Researcher: The target is a universal stress protein from Micrococcaceae, or possibly one domain of it.

Target sequence: MLGLIPGLGRGGTARGVGVQGVKPVVVGVDGSVASVEALRQARVLAGLMGCPVQALMAWQRPETTWEYLPPAGFSFEEDARTRLADAVAQALGDEMASGVEQVVREGSAARVLREASRGARMLVVGNRGHGGLAGLLLGSVSSAVAAHAACSVLVVHRPAA

Starting minibinder: HHHLSEEERRELRREELEERIEDVEDEDEEHHGMFKRMMKHIKDRLENKGDELTEEEIEKANSQQIVLRQERMNYKDSAEEELEELEEQLEEL

Predicted structure:
């Protein structure tokens, strides 16, 4: 059974292509309210399209003067994995989360998402990151992705309060 | 297409400034989240594994907390300064 789930349990998979040759719906996740909603909508759309879902989070090492970073035992990659798992669980619940491939990649969000779009059926992103209450304007990452992605992009707005 | 009116150019510039303000706020919130997670990691290590650490490792962990607080403060101050500049530019439109 495990080897039959696209994108899960298969080492050495082709670049961005699932087990059945079906490209996933890729969701850019940063843990914001908009990205959690993007996960929810992506799951529904992927189900209708017959595509697997991949949740993708970018992470970067700070380039600042933090010479003592990371703290002993701290991993930026593992921190990202934990944050991504929490967001997927928040969006879909623990049971449904196990059916979603979770990927972390080092790099700027715009670059990571643009590169992921080459192997995606569709890219789904929130309209904003963590801050801001304006809600109607695209953040610079969402704008850059919409302009330069190699696939269709769905921009999901945070739900009204 | 050809030329935007002065009002249209002013509105586009307003939108650009508002977008940058929101991006600065997003970046600051992300920095704050990372700061909190790293601080929690250090504190948990000292509380849960302190008996296994040398005095030198404990001193380094404490020094790291000081450095992280200073970096967070510097970043926050820089973000607030940029936000003030952007708000002034908005008021001038």
């Amino acid at each position: 059974m495990l080897g039959l789930i696209p994108g899960l349990g298969r080492g050495g998979t082709a670049r961005g292509v699932g087990v059945q040759g079906v490209k996933p719906v890729v969701v850019g996740v940063d843990g914001s309210v908009a990205s959690v909603e993007a996960l929810r909508q992506a799951r529904v759309l992927a189900g209708l399209m017959g595509c697997p879902v991949q949740a993708l989070m970018a992470w970067q090492r700070p380039e600042t003067t933090w010479e003592y970073l990371p703290p002993a035992g701290f991993s930026f990659e593992e921190d990202a994995r934990t944050r991504l798992a929490d967001a997927v669980a928040q969006a879909l619940g623990d049971e449904m989360a196990s059916g979603v491939e979770q990927v972390v990649r080092e790099g700027s969000a715009a670059r990571v998402l643009r590169e992921a779009s080459r192997g995606a059926r569709m890219l789904v992103v929130g309209n904003r990151g963590h801050g801001g209450l304006a809600g109607l304007l695209l953040g610079s990452v969402s704008s850059a992705v919409a302009a330069h992605a190699a696939c269709s992009v769905l921009v999901v707005h945070r739900p009204a309060a | 297409h050809h030329h935007l009116s002065e009002e249209e150019r002013r509105e586009l510039r307003r939108e650009e400034l508002e977008e940058r303000i929101e991006d600065v706020e997003d970046e600051d919130e992300e920095h704050h989240g990372m700061f909190k997670r790293m601080m929690k990691h250090i504190k948990d290590r000292l509380e849960n594994k302190g008996d296994e650490l040398t005095e030198e490792e404990i001193e380094k962990a404490n020094s790291q907390q000081i450095v992280l607080r200073q970096e967070r403060m510097n970043y926050k101050d820089s973000a607030e300064e940029e936000l003030e500049e952007l708000e002034e530019q908005l008021e001038e439109l």

All structures, and all verdicts on whether binding rises, falls or holds, are computed rather than measured.

Would you keep or drop the mutant with E22K and E71D?

Modeller: Either way; predicted binding hardly shifts, so the starting design remains the running best. In the binder's first helix, Glu22 forms a salt bridge with the target's Arg128, which the positively charged Lys22 only grazes. In the second helix, Glu71 rests on the target's Trp66, while the shorter Asp71 just brushes Thr65. The binder also moves, and its Asp26 lets go of the target's Gly131. That salt bridge appears dispensable.

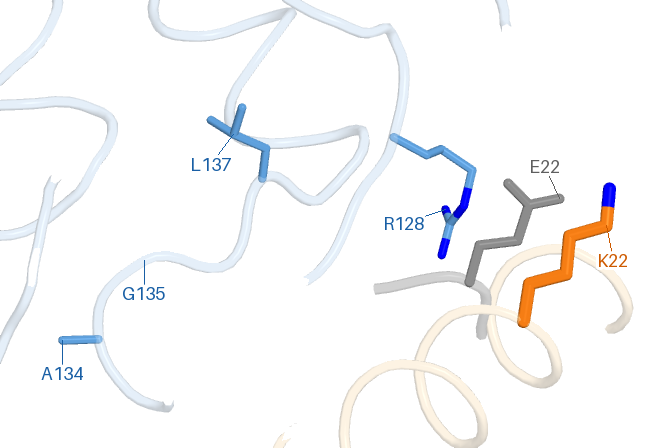
E22K near the target's Arg128 and Leu137, with the old side chain gray, the new one orange and target residues blue. Here and below, any dashes link polar atoms that lie close in one sampled model; some don't hold up in repeat predictions, and the text doesn't count them.

Researcher: How would you describe the impact of E22Q with H31F?

Modeller: Negligible, most likely, so neither is carried forward. Neutral Gln22 gives up the salt bridge but lies against the target's Arg128 and Gly132. In the first helix, His31 has no steady partner, whereas Phe31 reaches the target's Pro62. Binder Met34 also gains Pro62 but loses Phe74, and binder Asp26 packs less against the target. Gains and losses may cancel.

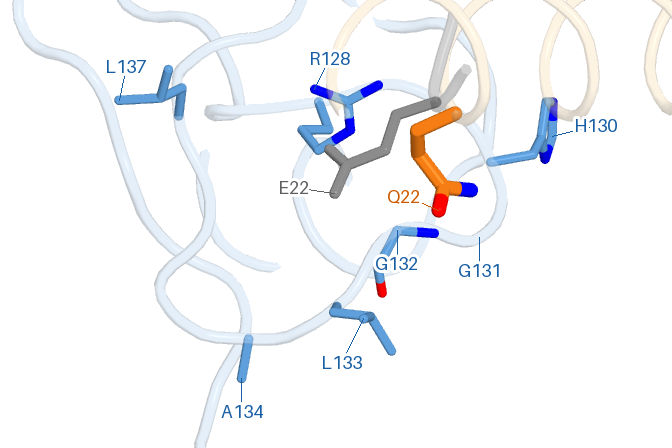
E22Q beside the target's Arg128 and Gly132.

Researcher: Is the mutant with E22N, D26N and E47K a poorer binder than the running best?

Modeller: No, it is predicted to bind better and becomes the running best. Asn22 still leans on the target's Arg128. Asp26 hydrogen-bonds to the target's loop backbone at Gly129 and Gly131, while Asn26 does so at His130 and Gly131. Binder Glu19 gains contact with the target's Ser140, and position 47 has no steady contact before or after. Amides can both donate and accept hydrogen bonds, which may suit this glycine-rich loop, but no single edit can take the credit.

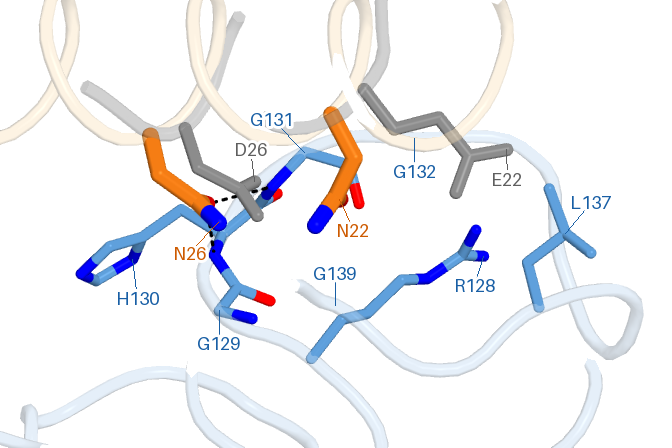
E22N and D26N along the target's loop from Arg128 to Gly132.

Researcher: Explain how E25W and L68H change binding.

Modeller: They erode predicted binding severely, and both are dropped. In the running best, Glu25 in the first helix hydrogen-bonds to the backbone of the target's Gly132, and Leu68 in the second packs against its Trp66. The mutant has no reliable placement on the target. Polar histidine may be a poor substitute for leucine beside that ring, though Trp25 could also be responsible.

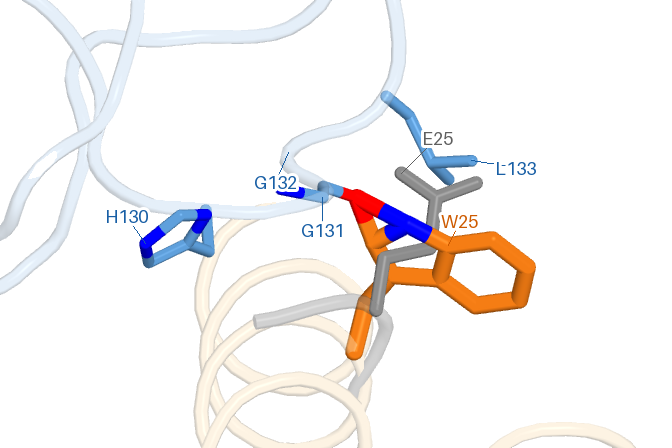
E25W near the target's His130, Gly132 and Leu133.

Researcher: After E19K and D23L, does the binder hold the target more or less avidly?

Modeller: Far less avidly, the predictions say, with no trustworthy bound structure. Both first-helix residues normally meet the target's Ser140, Glu19 by packing and Asp23 through a hydrogen bond. Leucine's side chain cannot make that bond, and lysine reverses a charge nearby; either could matter.

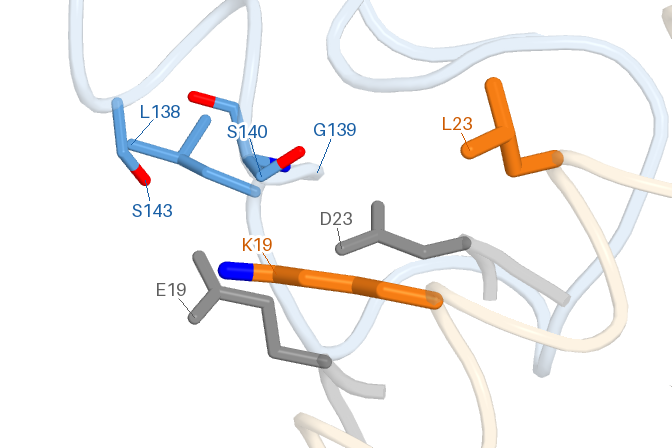
E19K and D23L laid onto the earlier design's pose, near the target's Gly139, Ser140 and Ser143.

Researcher: Would you keep or drop the combination of E15R, E29D and Q64E?

Modeller: Either way; computed binding is about level, so the running best stands. Position 15 makes no lasting contact in either form. Asp29 keeps Glu29's contact with the target's His130 and adds a hydrogen bond to the Gly131 backbone. In the second helix, Gln64 only skims the target, while Glu64 packs on Pro71 and bonds to the Ala72 backbone, as binder Arg45 now does too. Binder Glu19 loses Ser140, however. Extra hydrogen bonds need not bring a net gain.

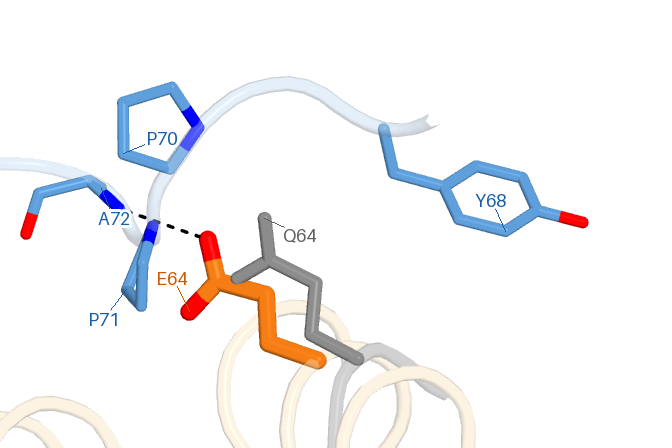
Q64E beside the target's Tyr68, Pro70, Pro71 and Ala72.

Researcher: What is the impact of E15R, E25Q and K60Y together?

Modeller: Negative, most likely, so they are set aside. Arg15 again finds no steady partner. Gln25 loses Glu25's backbone bond to the target's Gly132 and only brushes Arg128 and Leu133. Yet Tyr60 in the second helix reaches the target's Tyr68, where Lys60 had no steady contact, and binder Asn22 gains a hydrogen bond to Arg128. The contacts don't clearly explain the decline.

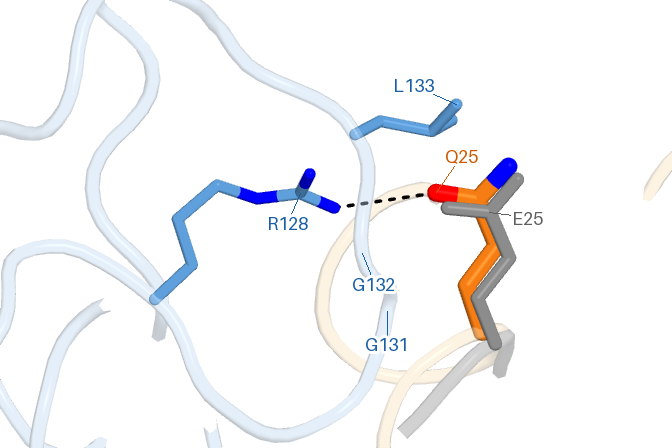
E25Q near the target's Arg128, Gly132 and Leu133.

Researcher: Is the mutant with D23S and I42F a poorer binder than the running best?

Modeller: Yes, far poorer by prediction, and it cannot be placed with confidence. Serine may be too short to reproduce Asp23's bond to the target's Ser140. Ile42, further along the first helix, sits on the target's Pro71, where phenylalanine might be too bulky. Both replacements of Asp23 accompany a steep loss, though neither comes alone.

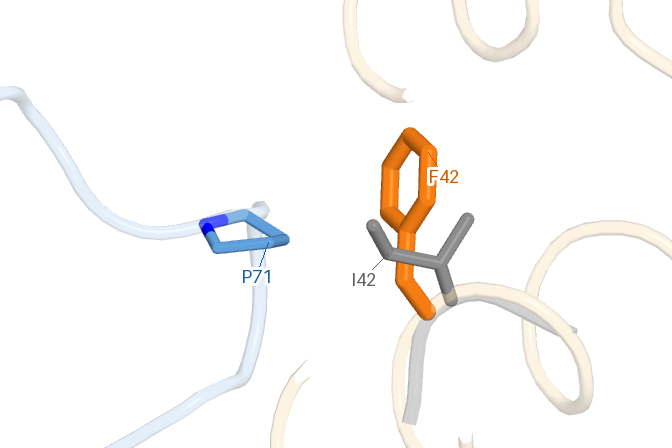
I42F beside the target's Pro71.

Researcher: Briefly, how do E18K and R37Q change binding?

Modeller: They sharply weaken modelled binding, leaving no dependable pose. In the first helix, Glu18 lies against the target's Leu137. Arg37 packs along a target helix at Asp79 and Arg83, forming a salt bridge with Asp79 despite the like charge of Arg83. Neutral glutamine cannot supply that bridge, a plausible cause, although Lys18 may contribute.

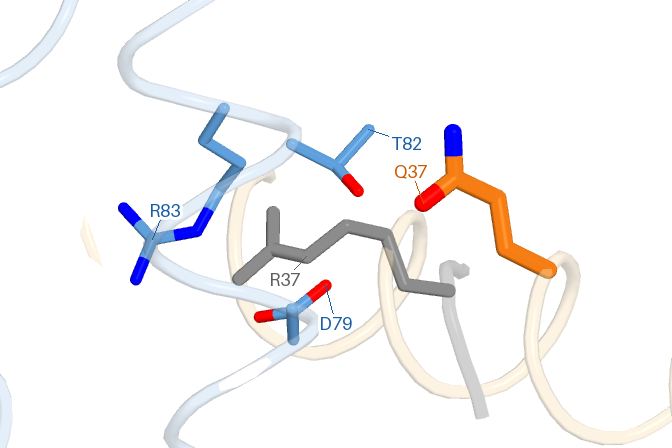
R37Q laid onto the earlier design's pose, near the target's Asp79, Thr82 and Arg83.

Researcher: With E19Y, M38L and I42V, is binding more or less avid?

Modeller: Apparently neither; it is predicted to be much the same, and the edits are not kept. Tyr19 trades Glu19's contact with the target's Ser140 for Leu138, Gly139 and Ser143. Leu38, in the first helix, retains Met38's packing on the target's Pro71 and Phe74 but misses Phe76. Val42 covers Pro71 as Ile42 does. This nonpolar patch seems to tolerate modest aliphatic swaps.

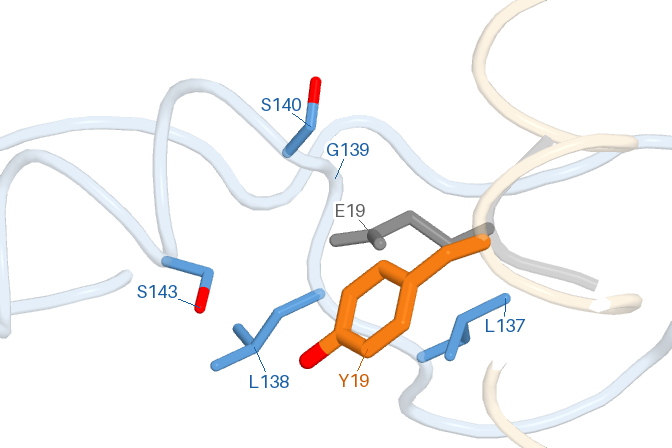
E19Y beside the target's Leu138, Gly139 and Ser143.

Researcher: Keep or drop the mutant with E25Y and R37H?

Modeller: Drop it; predicted binding suffers badly, and no convincing complex emerges. Tyrosine replaces the Glu25 that bonds to the target's Gly132. Histidine, shorter than arginine and mostly uncharged, is unlikely to preserve the bridge to the target's Asp79. Loss of Arg37 is a recurring suspect, but Tyr25's part can't be separated here.

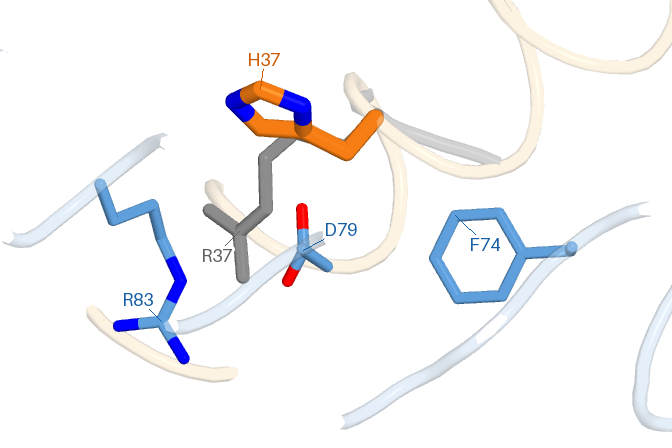
R37H laid onto the earlier design's pose, near the target's Phe74, Asp79 and Arg83.

Researcher: How would you describe the impact of E19D with N22G?

Modeller: Negligible, the predictions suggest, so the running best is unchanged. Asp19 leaves the target's Ser140 and forms a salt bridge with Arg128. Gly22, lacking a side chain, loses Asn22's packing and only skims Arg128 and Gly132. The new charge pair may offset that loss.

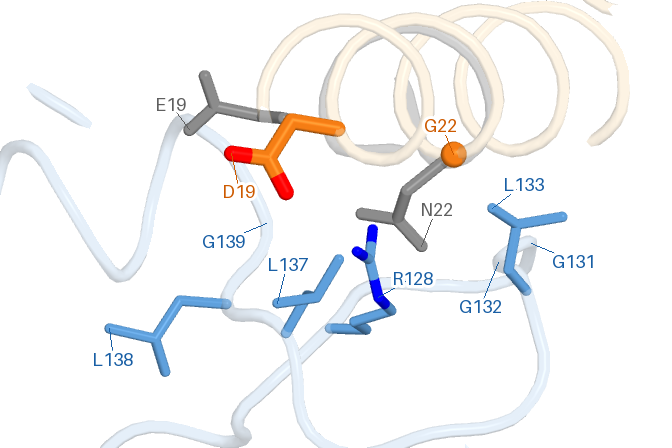
E19D and N22G near the target's Arg128, Gly132 and Leu138.

Researcher: Is the mutant with E18L and M34L a poorer binder than the running best?

Modeller: No, it is a better one by prediction, and it takes over as the running best. Leu18 has only a glancing contact with the target's Leu137, less than Glu18 had, but it removes a charge beside a nonpolar residue. Leu34, midway along the first helix, keeps Met34's contacts with the target's Phe74 and Phe76 and adds Pro62. Its branched side chain may fill that hydrophobic patch better, though the gain belongs to the pair.

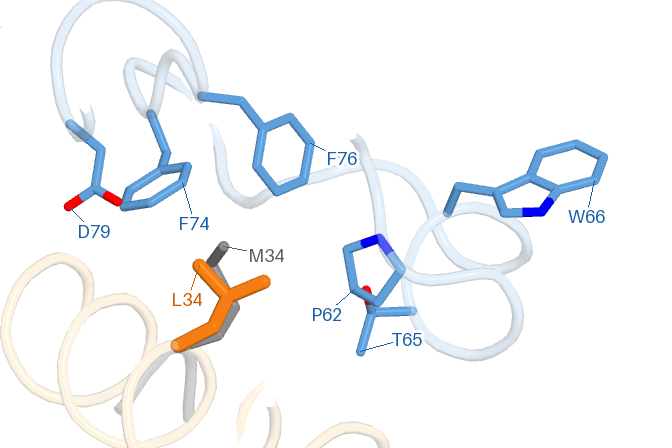
M34L among the target's Pro62, Phe74 and Phe76.

Researcher: How do L34D and R45M change binding?

Modeller: They erode it in the predictions, so neither stays. Asp34 keeps the target's Phe76 but loses Pro62 and Phe74, and it brings a negative charge close to the target's Asp79. Met45 loses Arg45's faint touch on the target's Ala72. Binder Phe35 gains contact with Trp66, apparently too little to offset a short, charged residue in a greasy site.

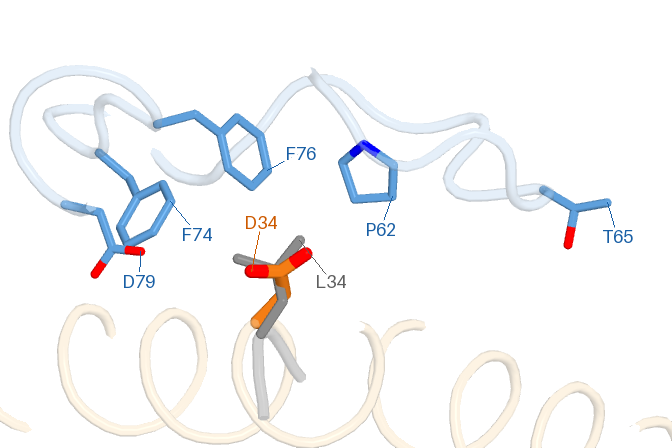
L34D near the target's Pro62, Phe74, Phe76 and Asp79.

Researcher: After N22Y and L34R, does the binder hold on more or less avidly?

Modeller: Much less avidly, as modelled. In the running best, Asn22 now hydrogen-bonds to the backbone of the target's Arg128 and His130; Tyr22 merely packs against them. Arg34 reaches the target's Pro62 and Phe76 but loses Phe74. Charge of either sign may be unwelcome at position 34, and the missing backbone bonds could add to the cost.

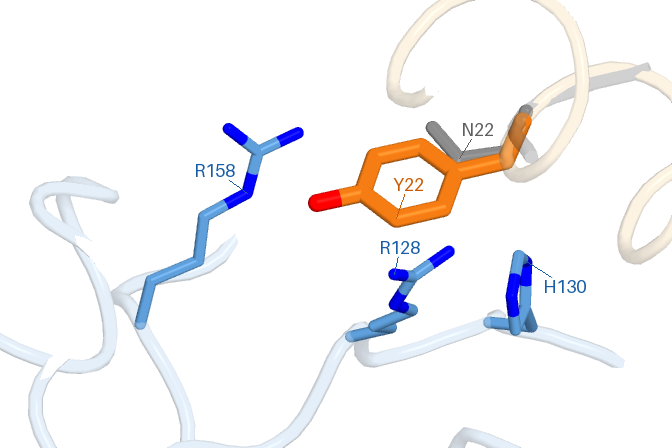
N22Y near the target's Arg128, His130 and Arg158, with the old binder laid onto the new pose.

Researcher: Would you keep or drop E19L, E30Q and R37E as a set?

Modeller: Drop it; predicted binding falls steeply, with no credible pose. Leu19 replaces the glutamate touching the target's Ser140. Gln30 removes the charge with which Glu30, in the first helix, pairs with the target's Arg128. Glu37 would face the target's Asp79 with a like charge. Every mutant lacking Arg37 has fared this badly, which suggests its salt bridge matters, although other edits always accompany its loss.

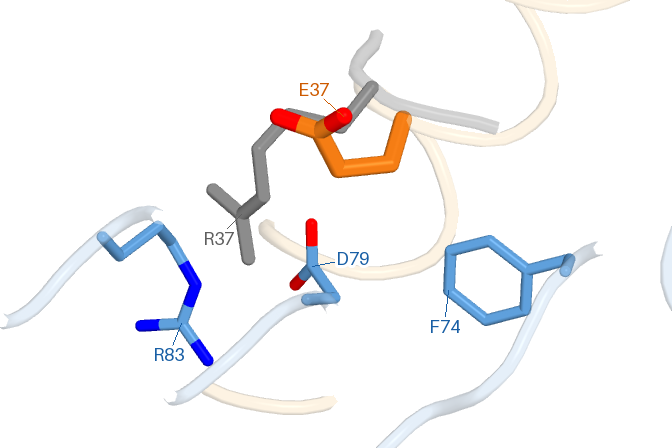
R37E near the target's Phe74, Asp79 and Arg83.

Researcher: What impact do E25Y and E30D have together?

Modeller: Positive, most likely, and this mutant becomes the running best. Glu25 has no steady contact by this stage, whereas Tyr25 packs against the target's His130. Binder Glu30 pairs with the target's Arg128 but also sits near the target's own Asp30. The shorter aspartate keeps the bridge without that like-charge neighbour. Binder Leu18 also gains the target's Gly135. Either edit could drive the gain, and Tyr25's presence here points further toward His37 as the earlier culprit, though the background differs.

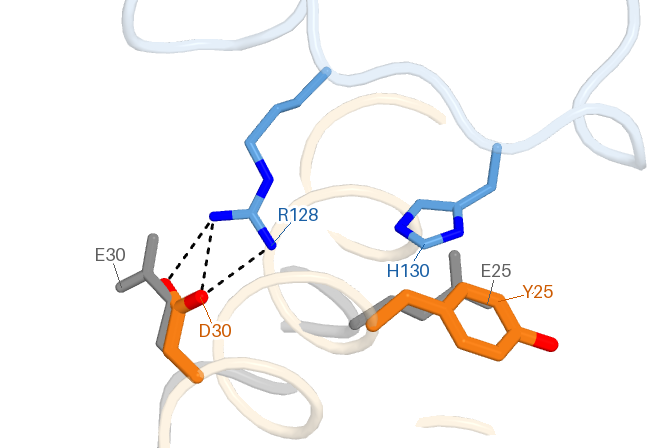
E30D and E25Y beside the target's Arg128 and His130.

Researcher: Is the mutant with L34Q and E71K a poorer binder than the running best?

Modeller: Yes, it is predicted to be poorer, and it is dropped. Gln34 hydrogen-bonds to the target's Trp66 and keeps Phe76, but leaves Pro62 and Phe74. Lys71 moves from Glu71's partner, the target's Thr65, to Trp66 and Tyr68. Binder Arg37 and Met38 gain some packing, but binder Glu29 and Asp30 lose their salt bridges to Arg128, and Asn22 loses its bond to His130. A polar residue at 34 again looks unsuitable, though Lys71 may share the blame.

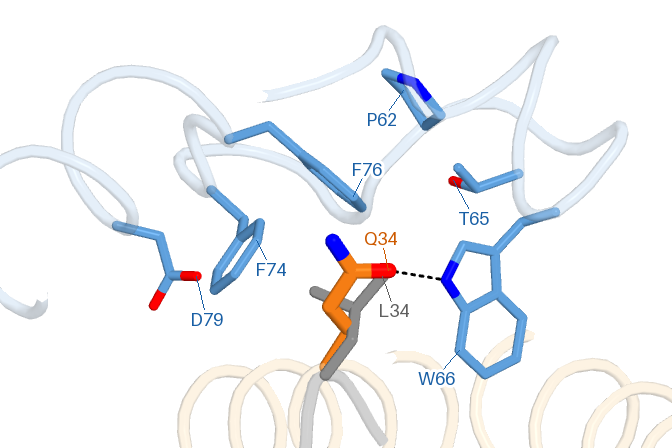
L34Q among the target's Pro62, Trp66, Phe74 and Phe76.

Researcher: Which design is best overall?

Modeller: The one carrying E18L, E22N, E25Y, D26N, E30D, M34L and E47K. It is predicted to bind far better than the starting design, with a confidently modelled interface.

Its sequence is: HHHLSEEERRELRREELLERINDVYNEDEDHHGLFKRMMKHIKDRLKNKGDELTEEEIEKANSQQIVLRQERMNYKDSAEEELEELEEQLEEL

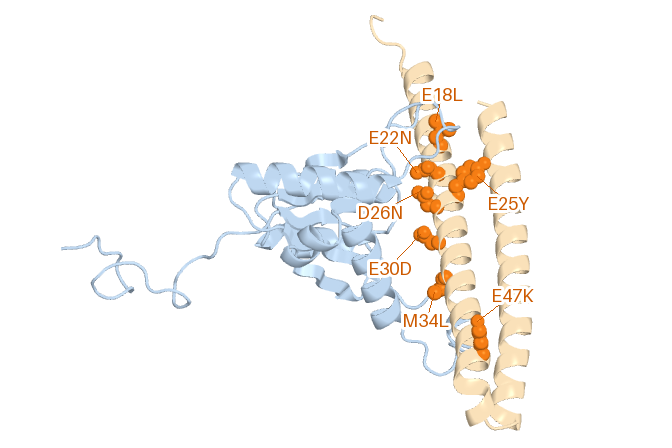
The whole final complex, with the target pale blue, the binder pale orange and the side chains that differ from the start as orange spheres.

Researcher: So what does this target want from a binder?

Modeller: The predictions favor a long helix spanning two kinds of surface. Along the target's glycine-rich loop, they favor Asn22 and Asn26 for backbone hydrogen bonds, acidic residues at 29 and 30 for Arg128, Tyr25 against His130, and Leu18 and Ile21 against Leu133. Nearby, Asp23 bonds to the target's Ser140. Positions 19 and 22 tolerate several substitutions.

On the target's patch of Pro62, Trp66, Pro71, Phe74 and Phe76, they favor nonpolar side chains: Leu34, Phe35, methionine or leucine at 38, isoleucine or valine at 42, and Leu68 from the second helix. At its edge, binder His41 bonds to the backbone of Ala72 and Phe74, and Arg37 pairs with Asp79.

They disfavor replacing Arg37 or Asp23 and putting charged or polar residues at 34, and they call for caution with histidine at 68 or phenylalanine at 42. Because edits always come in groups, each of these preferences is an inference.